The target is a helix-turn-helix domain-containing protein from Bacilli.

Target sequence: MSVAVLADRLEIALTDLNFEWSLVQMRQVVDYWYDGKSIYDMAELLNRKPDEIILLIVDFARGRVLPPRPYGLNANKRISIKRTHLKGKKDNLRRFVQDSPVYIPFIEKNFVWNDSEIKRFREMWEANESIICISKQLNRDIDEVLFLVMDQASRDFIQPRMNGLLGKDATKHDLIRQRLPF

Starting binder sequence: EIEFEFDEDLDEETVERNARAFLRRAEHLEKNGELDFSKYEIRLVPRPKVSSSSSFFRLLLFLFGADADDD

Predicted starting complex, target first:
Amino acid sequence: MSVAVLADRLEIALTDLNFEWSLVQMRQVVDYWYDGKSIYDMAELLNRKPDEIILLIVDFARGRVLPPRPYGLNANKRISIKRTHLKGKKDNLRRFVQDSPVYIPFIEKNFVWNDSEIKRFREMWEANESIICISKQLNRDIDEVLFLVMDQASRDFIQPRMNGLLGKDATKHDLIRQRLPF
Amino acid sequence: EIEFEFDEDLDEETVERNARAFLRRAEHLEKNGELDFSKYEIRLVPRPKVSSSSSFFRLLLFLFGADADDD
């Protein structure tokens, strides 16, 4: 193939992440969730990036794969939860690999962003707007905004802010309403 | 043109795997009518390395903010 020619300035969020998950790996994440392991510990145990694990868990939250646990994604005290439904949850993961040995979360989401959208995103992030507000303003799925936050953060194009994803205009209850586990 | 930017330190096998996963998404997007990739070409663009020695803690700041209760 010849060298590709630039036509539009479109960027793909999160190109450094491995979105492929095997059944074995997903079951390990479920086990670790029930054990109360931190995302950092899971990343070390699975040899995966924390970002990859967070995204799988966000996907699982939308599919109600995981029960709530103390401190959710931010757990770091190894507080285990009751294992009554653990086997059923792990058995149900087979549906994710029914047609392929590899599961790719968010297969239907759009990771592509143009320069105009990214510029507006950075302005709204700097203005402390919630990801809910940014999603509405850009007319993009809130998950897609989350992907851009993570992408731009990892590339050092935005800086941390006091209230994280909530910014100045959202509460934690608003994210729960969006079925986000933050 | 769609730029597939990647960390310059990633090995070729990893870059190919990640690009392949994106292409599977692109197929899904085309089937749903969200994007017409037939008029775009994907260009692989190496990106200068960014320090990430404390990347997990930094990520938490973006997601949750500066919350002392996370200790």
């Amino acid at each position: 193939m010849s060298v590709a020619v630039l036509a539009d300035r479109l960027e793909i969020a999160l190109t450094d992440l491995n979105f492929e998950w095997s059944l074995v790996q997903m079951r390990q994440v479920v086990d670790y969730w029930y054990d109360g392991k931190s995302i950092y510990d899971m990343a070390e145990l699975l040899n995966r990036k924390p970002d990859e694990i967070i995204l799988l868990i966000v996907d699982f939250a939308r599919g109600r794969v995981l029960p709530p646990r103390p401190y959710g994604l931010n757990a770091n005290k190894r507080i285990s939860i009751k294992r009554t439904h653990l086997k059923g949850k792990k058995d149900n993961l087979r549906r994710f690999v029914q047609d392929s040995p590899v599961y790719i979360p968010f297969i239907e989401k759009n990771f592509v962003w143009n320069d105009s959208e990214i510029k507006r995103f950075r302005e709204m992030w700097e203005a402390n707007e919630s990801i809910i507000c940014i999603s509405k303003q850009l007319n993009r799925d809130i998950d897609e905004v989350l992907f851009l936050v993570m992408d731009q953060a990892s590339r050092d194009f935005i800086q941390p802010r006091m209230n994280g994803l909530l910014g100045k205009d959202a509460t934690k209850h608003d994210l729960i309403r969006q079925r986000l586990p933050f | 043109e769609i730029e597939f930017e990647f960390d310059e330190d990633l090995d070729e096998e990893t870059v190919e795997r990640n690009a392949r996963a994106f292409l599977r998404r692109a197929e899904h997007l085309e089937k749903n009518g969200e994007l017409d990739f037939s008029k775009y070409e994907i260009r692989l663009v190496p990106r200068p390395k960014v320090s990430s020695s404390s990347s997990f803690f930094r990520l938490l700041l973006f997601l949750f903010g500066a919350d002392a209760d996370d200790d």

All structures and changes in binding described here are computed predictions, unconfirmed by measurement.

## Candidate 1

Problem: After changing arginine 25 to phenylalanine and phenylalanine 62 to valine, how does the binder compare with the starting design?

Solution: It is predicted to bind better and becomes the current lead. Phe25 keeps arginine's contacts with target Phe19, Ile107 and Phe111 and adds Ile104, giving up a hydrogen bond to Pro105. An aromatic ring plausibly suits this nonpolar patch. The smaller Val62 still meets target Trp125, Ala153 and Pro160 but loses Ile158, Gln159 and a backbone bond to Leu165. Neither replacement can be credited separately.

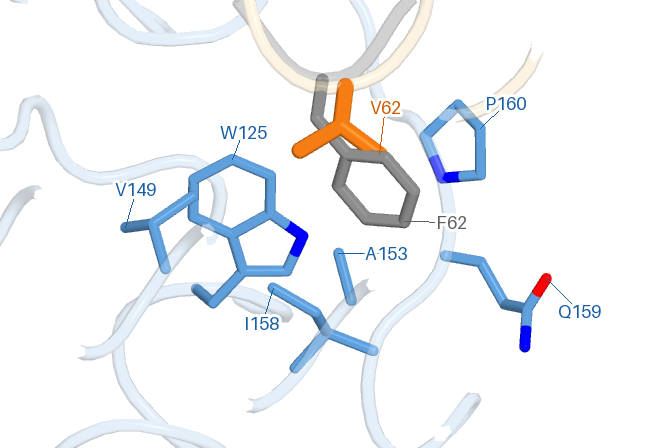
Phenylalanine 62 to valine near target Trp125, Ala153 and Pro160, with the old side chain gray, the new one orange and target residues blue. Throughout, dashed lines are the polar contacts of just the one model drawn; some don't hold up in repeat predictions, and the text doesn't count them.

## Candidate 2

Problem: Is changing asparagine 18 to arginine favourable or unfavourable for binding?

Solution: Unfavourable, by prediction. Like asparagine, Arg18 hydrogen-bonds to the backbone of target Asp16 and touches Leu17. However, binder Asp7 loses its backbone bond to target Asp16, and binder Ala21 leaves target Ile104. The longer side chain may unsettle its surroundings.

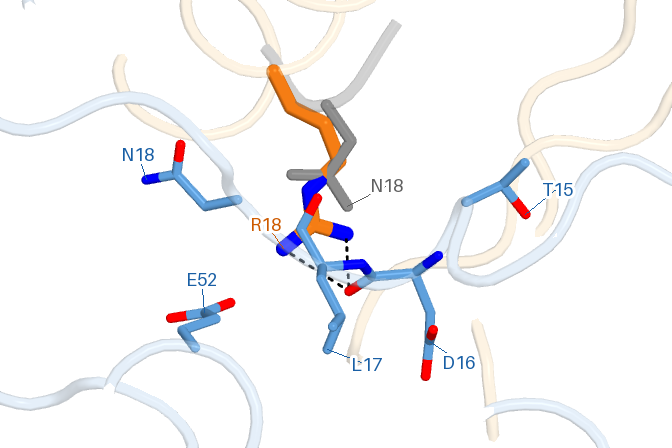
Asparagine 18 to arginine beside target Asp16 and Leu17.

## Candidate 3

Problem: Could changing arginine 58 to tryptophan give the binder a tighter hold?

Solution: No, the modelled hold is looser. Arg58, in the second helix, forms a salt bridge with target Asp156 and hydrogen bonds to Ala153, Ile158 and Gln159. Trp58 only rests against target Gln159 and Pro160. The lost bonds need not be the cause, as the bulky ring may simply fit poorly.

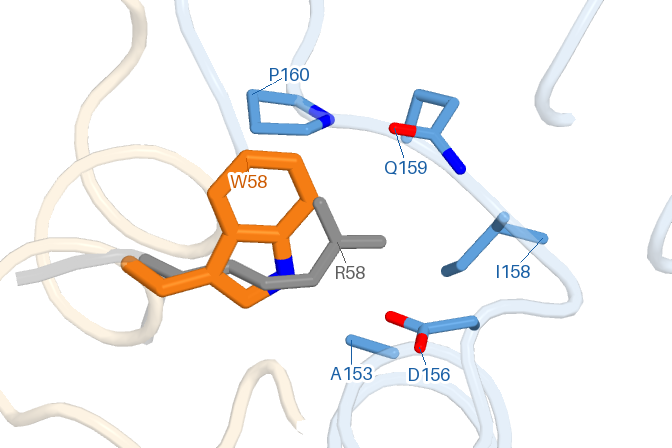
Arginine 58 to tryptophan near target Asp156, Gln159 and Pro160.

## Candidate 4

Problem: With phenylalanine 57 changed to aspartate and leucine 60 to phenylalanine, how does binding compare with the current lead?

Solution: It is predicted to be worse. Position 57 has no lasting target contact either way, while Phe60 reaches target Ile39 and Asn74, where leucine only grazed Asn74. The contacts do not explain the decline, though aspartate might destabilize the binder's second helix.

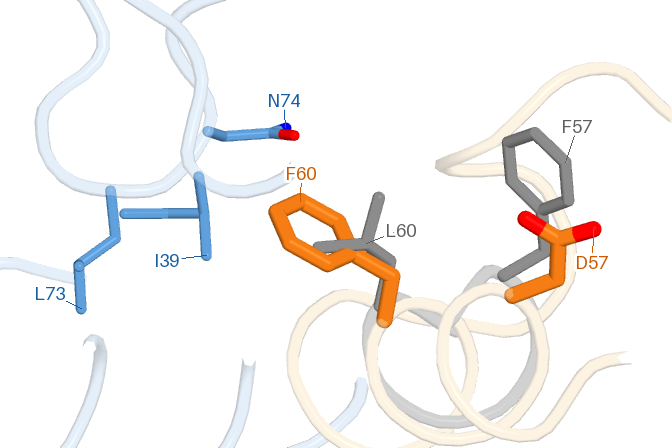
Leucine 60 to phenylalanine and phenylalanine 57 to aspartate, with target Ile39, Leu73 and Asn74.

## Candidate 5

Problem: Is changing serine 51 to lysine favourable or unfavourable?

Solution: Neither; it looks neutral in the prediction. Ser51, in a loop, hydrogen-bonds to target Asp156, which Lys51 only brushes. The opposite charges form no salt bridge, and the original bond seems dispensable.

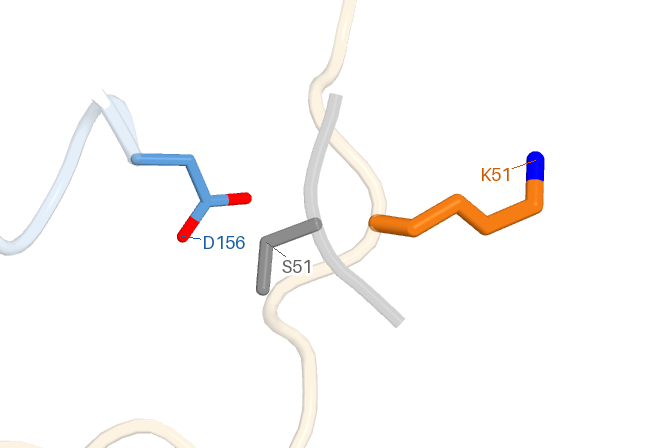
Serine 51 to lysine near target Asp156.

## Candidate 6

Problem: Could changing glutamate 3 to tyrosine, glutamate 34 to lysine and valine 50 to glycine tighten the hold?

Solution: No, the computed hold stays similar, so the current lead stands. In the first strand, Tyr3 lies against target Arg9 instead of forming a salt bridge with it, and adds a backbone bond to Ile12. Loop positions 34 and 50 lose contact with target Asn110 and Asp156, respectively. Gains and losses may cancel.

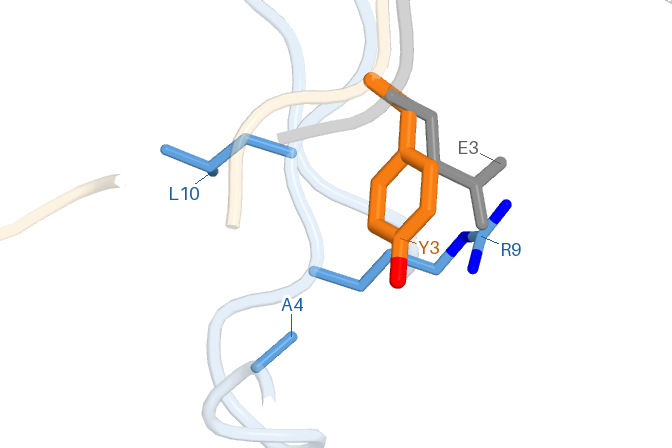
Glutamate 3 to tyrosine beside target Arg9 and Leu10.

## Candidate 7

Problem: Following the replacement of asparagine 18 with valine, how does binding compare with the current lead?

Solution: It is predicted to be far worse, and the binder cannot be placed reliably. Valine's side chain cannot hydrogen-bond to the backbone of target Asp16, and its branching is awkward in a helix. Since arginine also does poorly, both size and polarity probably matter here.

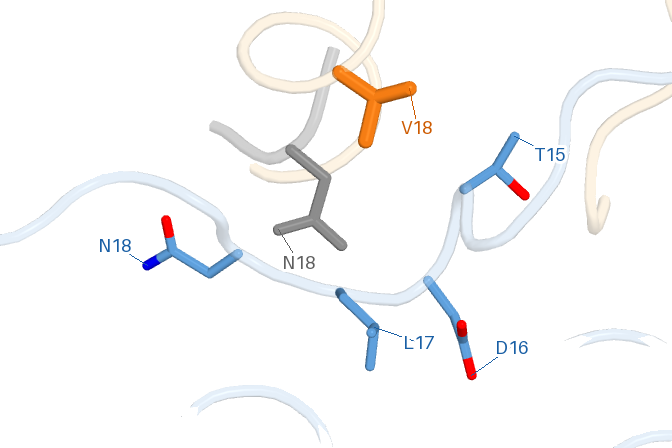
Asparagine 18 to valine, with target Thr15, Asp16 and Leu17.

## Candidate 8

Problem: Is changing lysine 39 to asparagine together with phenylalanine 64 to arginine favourable or unfavourable?

Solution: Strongly unfavourable in the model, with no dependable binding position. Lys39 has no persistent target contact, whereas Phe64 nestles against target Leu73, Asn74 and Phe182. Putting a charge into that largely nonpolar site is the likelier cause, although it is not tested alone.

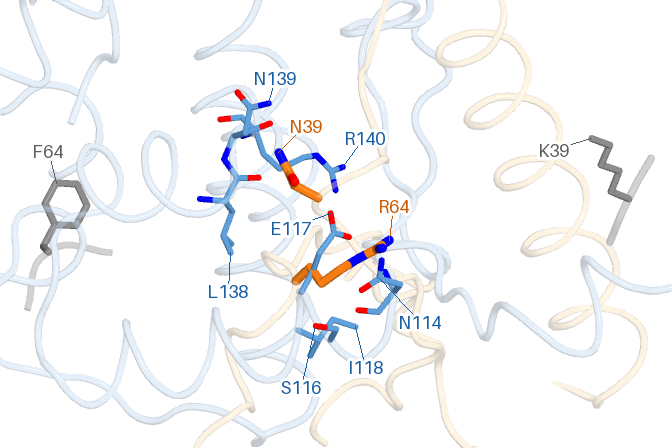
Phenylalanine 64 to arginine and lysine 39 to asparagine, overlaid on the current lead's pose, with target residues including Asn114, Glu117 and Arg140.

## Candidate 9

Problem: Could changing glutamate 3 to tyrosine, asparagine 18 to arginine and arginine 58 to histidine strengthen the hold?

Solution: No, the predicted hold is much looser, and the binder's placement is uncertain. The original residues bond to target Arg9, Asp16 and Asp156, respectively. Arg18 is a suspect because it is unfavourable alone, but this combination cannot assign the blame.

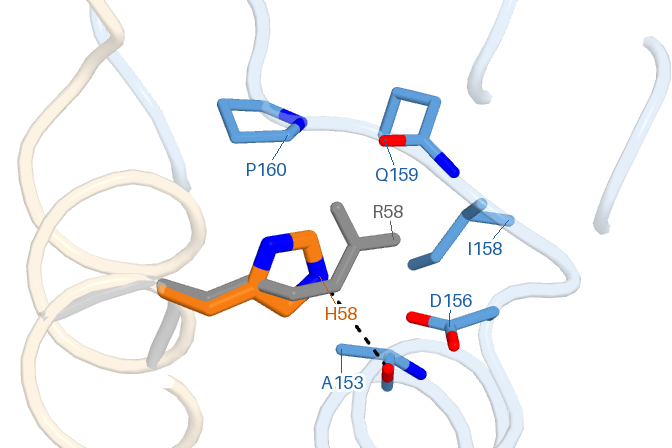
Arginine 58 to histidine, with target Asp156, Gln159 and Pro160.

## Candidate 10

Problem: With arginine 20 changed to glutamine and leucine 29 to phenylalanine, how does the binder compare with the current lead?

Solution: It is expected to bind far worse, and no trustworthy complex emerges. Glutamine lacks the charge for Arg20's salt bridge with target Glu20, and phenylalanine adds bulk where Leu29 meets target Asn110. Either change to the first helix could contribute.

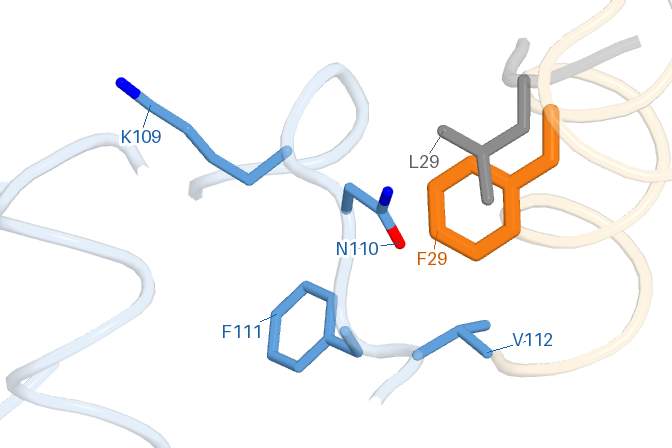
Leucine 29 to phenylalanine, with target Asn110, Phe111 and Val112.

## Candidate 11

Problem: Is changing arginine 58 to histidine, on its own, favourable or unfavourable?

Solution: Neither; predicted binding is about the same, and the current lead stays. His58 keeps only the contact with target Pro160, so arginine's salt bridge and hydrogen bonds appear dispensable. This points to bulk or shape as tryptophan's problem in candidate 3.

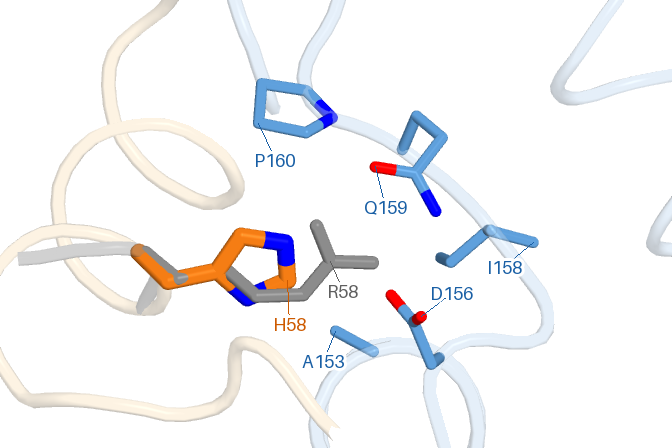
Arginine 58 to histidine near target Asp156 and Pro160.

## Candidate 12

Problem: Could changing glutamate 1 to serine, glutamate 3 to tyrosine and asparagine 32 to arginine give a tighter hold?

Solution: Yes, the modelled hold is tighter, and this becomes the current lead. Ser1 retains the backbone bond to target Leu10, while Tyr3 again leans on target Arg9 and extends the strand pairing to Ile12. Arg32 hydrogen-bonds to the backbone of target Glu108, which asparagine did not reach. Tyr3 also appears in the neutral candidate 6, so the gain belongs to the set.

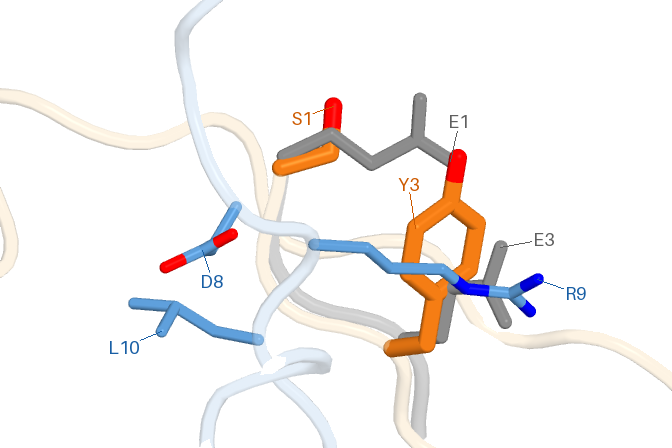
Glutamate 3 to tyrosine and glutamate 1 to serine beside target Asp8, Arg9 and Leu10.

## Candidate 13

Problem: When asparagine 18 is changed to arginine in this new lead, how does binding compare?

Solution: It is predicted to be far worse. Asn18 here bonds to the backbone of target Thr15 and Asp16, while Arg18 keeps only Asp16 and approaches the like-charged target Lys49. Binder Tyr3 also loses its bond to target Ile12, again suggesting disruption beyond the replaced residue.

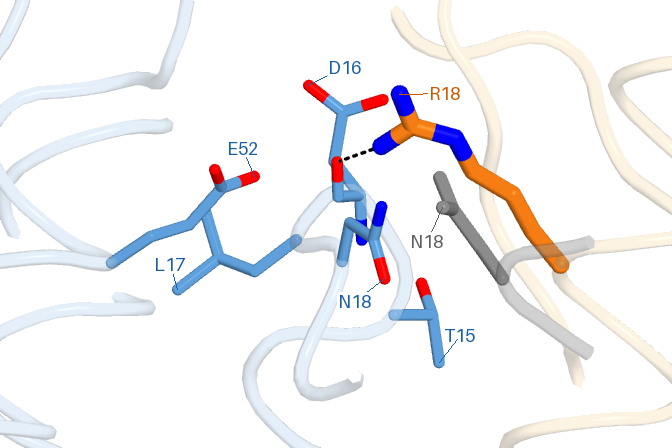
Asparagine 18 to arginine near target Thr15, Asp16 and Glu52.

## Candidate 14

Problem: Is changing alanine 26 to leucine favourable or unfavourable?

Solution: Favourable, by prediction, and it joins the current lead. Ala26, in the first helix, makes no lasting target contact, while Leu26 lightly touches target Ile12 and Val112. Binder Arg20 and Ala21 also settle against target Glu20 and Ile104. With so little direct contact, leucine may help by seating the helix better.

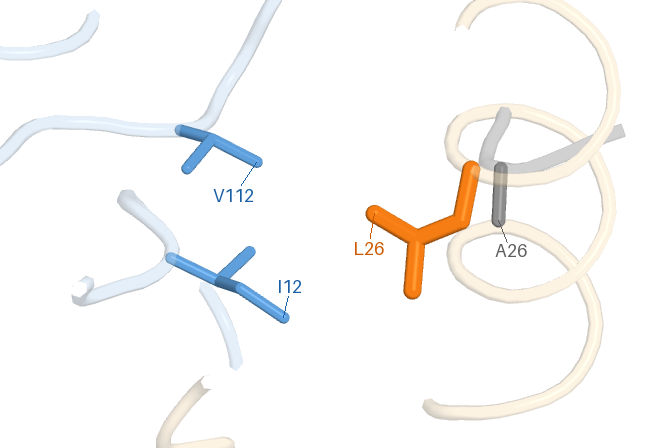
Alanine 26 to leucine near target Ile12 and Val112.

## Candidate 15

Problem: Could changing histidine 28 to glutamate and arginine 58 to histidine tighten the hold?

Solution: No, the computed hold stays similar, and neither replacement is kept. Glu28 lies against target Ile107 just as histidine does. His58 again retains only target Pro160, supporting the view that both positions allow some variation.

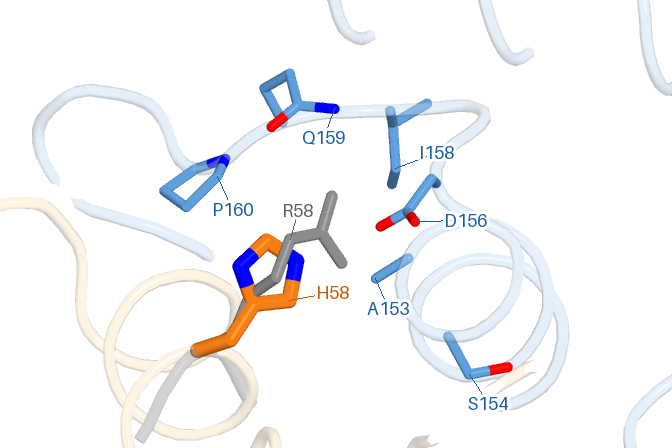
Arginine 58 to histidine among target Ala153, Asp156 and Pro160.

## Candidate 16

Problem: Following the replacement of phenylalanine 4 with leucine, how does binding compare with the current lead?

Solution: It is predicted to be far worse. Phe4 spans target Ile12 and Thr15, but Leu4 reaches only Ile12, and neighbouring binder Tyr3 loses its backbone bond to that residue. The broad ring probably holds the strand in place in a way that a smaller nonpolar side chain cannot.

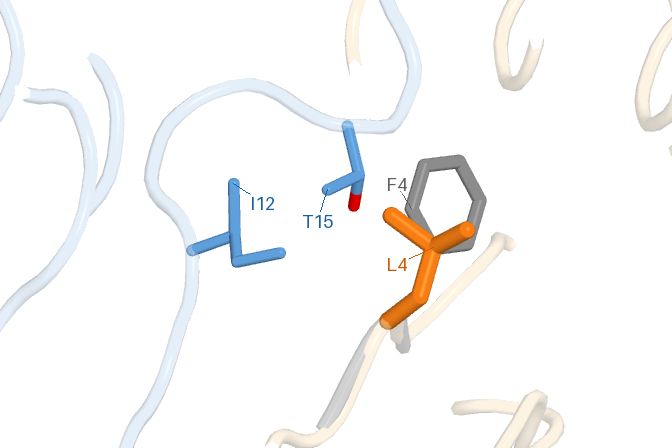
Phenylalanine 4 to leucine beside target Ile12 and Thr15.

## Candidate 17

Problem: Is changing glutamate 5 to serine along with asparagine 18 to arginine favourable or unfavourable?

Solution: Strongly unfavourable, according to the model. Ser5 keeps the backbone bond to target Thr15 but forfeits glutamate's salt bridges with target Arg9 and Arg155. Arg18 still bonds to target Asp16, while nearby contacts are lost. Since Arg18 is damaging alone, serine's share is unknown.

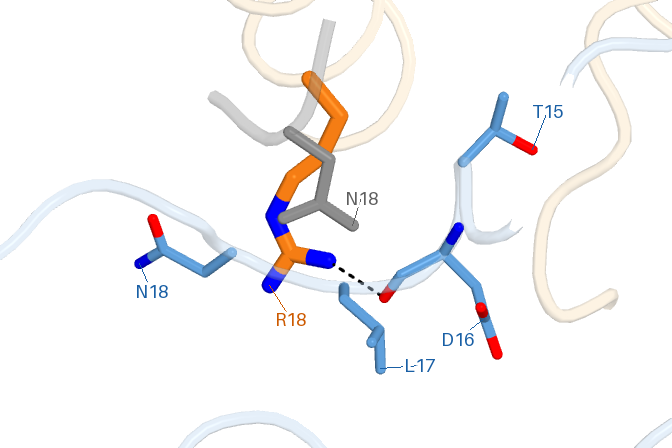
Asparagine 18 to arginine, with target Asp16, Leu17 and Asn18.

## Candidate 18

Problem: Could changing arginine 20 to glutamine, by itself, give a tighter hold?

Solution: No, the predicted hold is looser. Arg20 lies along target Glu20 and forms a salt bridge with it, whereas the shorter, uncharged Gln20 makes no sustained target contact. This charge pair appears useful, and its loss may explain part of candidate 10's decline.

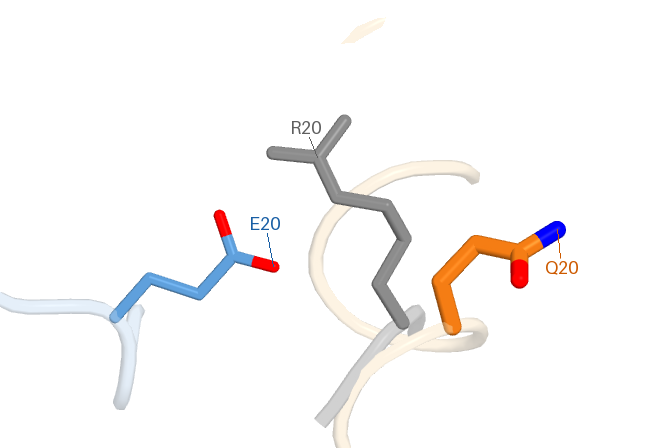
Arginine 20 to glutamine near target Glu20.

## The final design

The overall best is candidate 14, predicted to bind far better than the starting design. It carries Ser1, Tyr3, Phe25, Leu26, Arg32 and Val62.

Final binder sequence: SIYFEFDEDLDEETVERNARAFLRFLEHLEKRGELDFSKYEIRLVPRPKVSSSSSFFRLLLVLFGADADDD

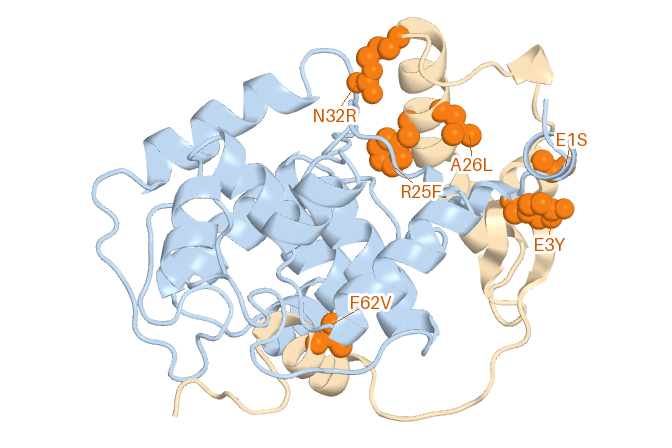
The final complex, with the target pale blue, the binder pale orange and side chains that differ from the start as orange spheres.

## What the target wants

The predictions favour a binder strand that pairs with the target backbone from Asp8 to Asp16, with an aromatic ring at position 4 covering target Ile12 and Thr15.

In the binder's first helix, they favour a compact, polar asparagine at 18 for the backbone of target Asp16, a positive charge at 20 for target Glu20, and leucine at 26 near target Ile12 and Val112. Binder Phe22 and Phe25 cover the nonpolar patch around target Phe19 and Phe111, though neither is tested alone.

The second helix supplies mostly nonpolar contacts: Phe56 against target Ile39 and Tyr40, Val62 against target Trp125 and Pro160, and Leu63 and Phe64 against target Phe182. Position 58 accepts arginine or histidine, so its salt bridge seems optional.

The replacements to avoid, on these predictions, are leucine at 4, arginine or valine at 18, glutamine at 20, tryptophan at 58 and, less certainly, arginine at 64.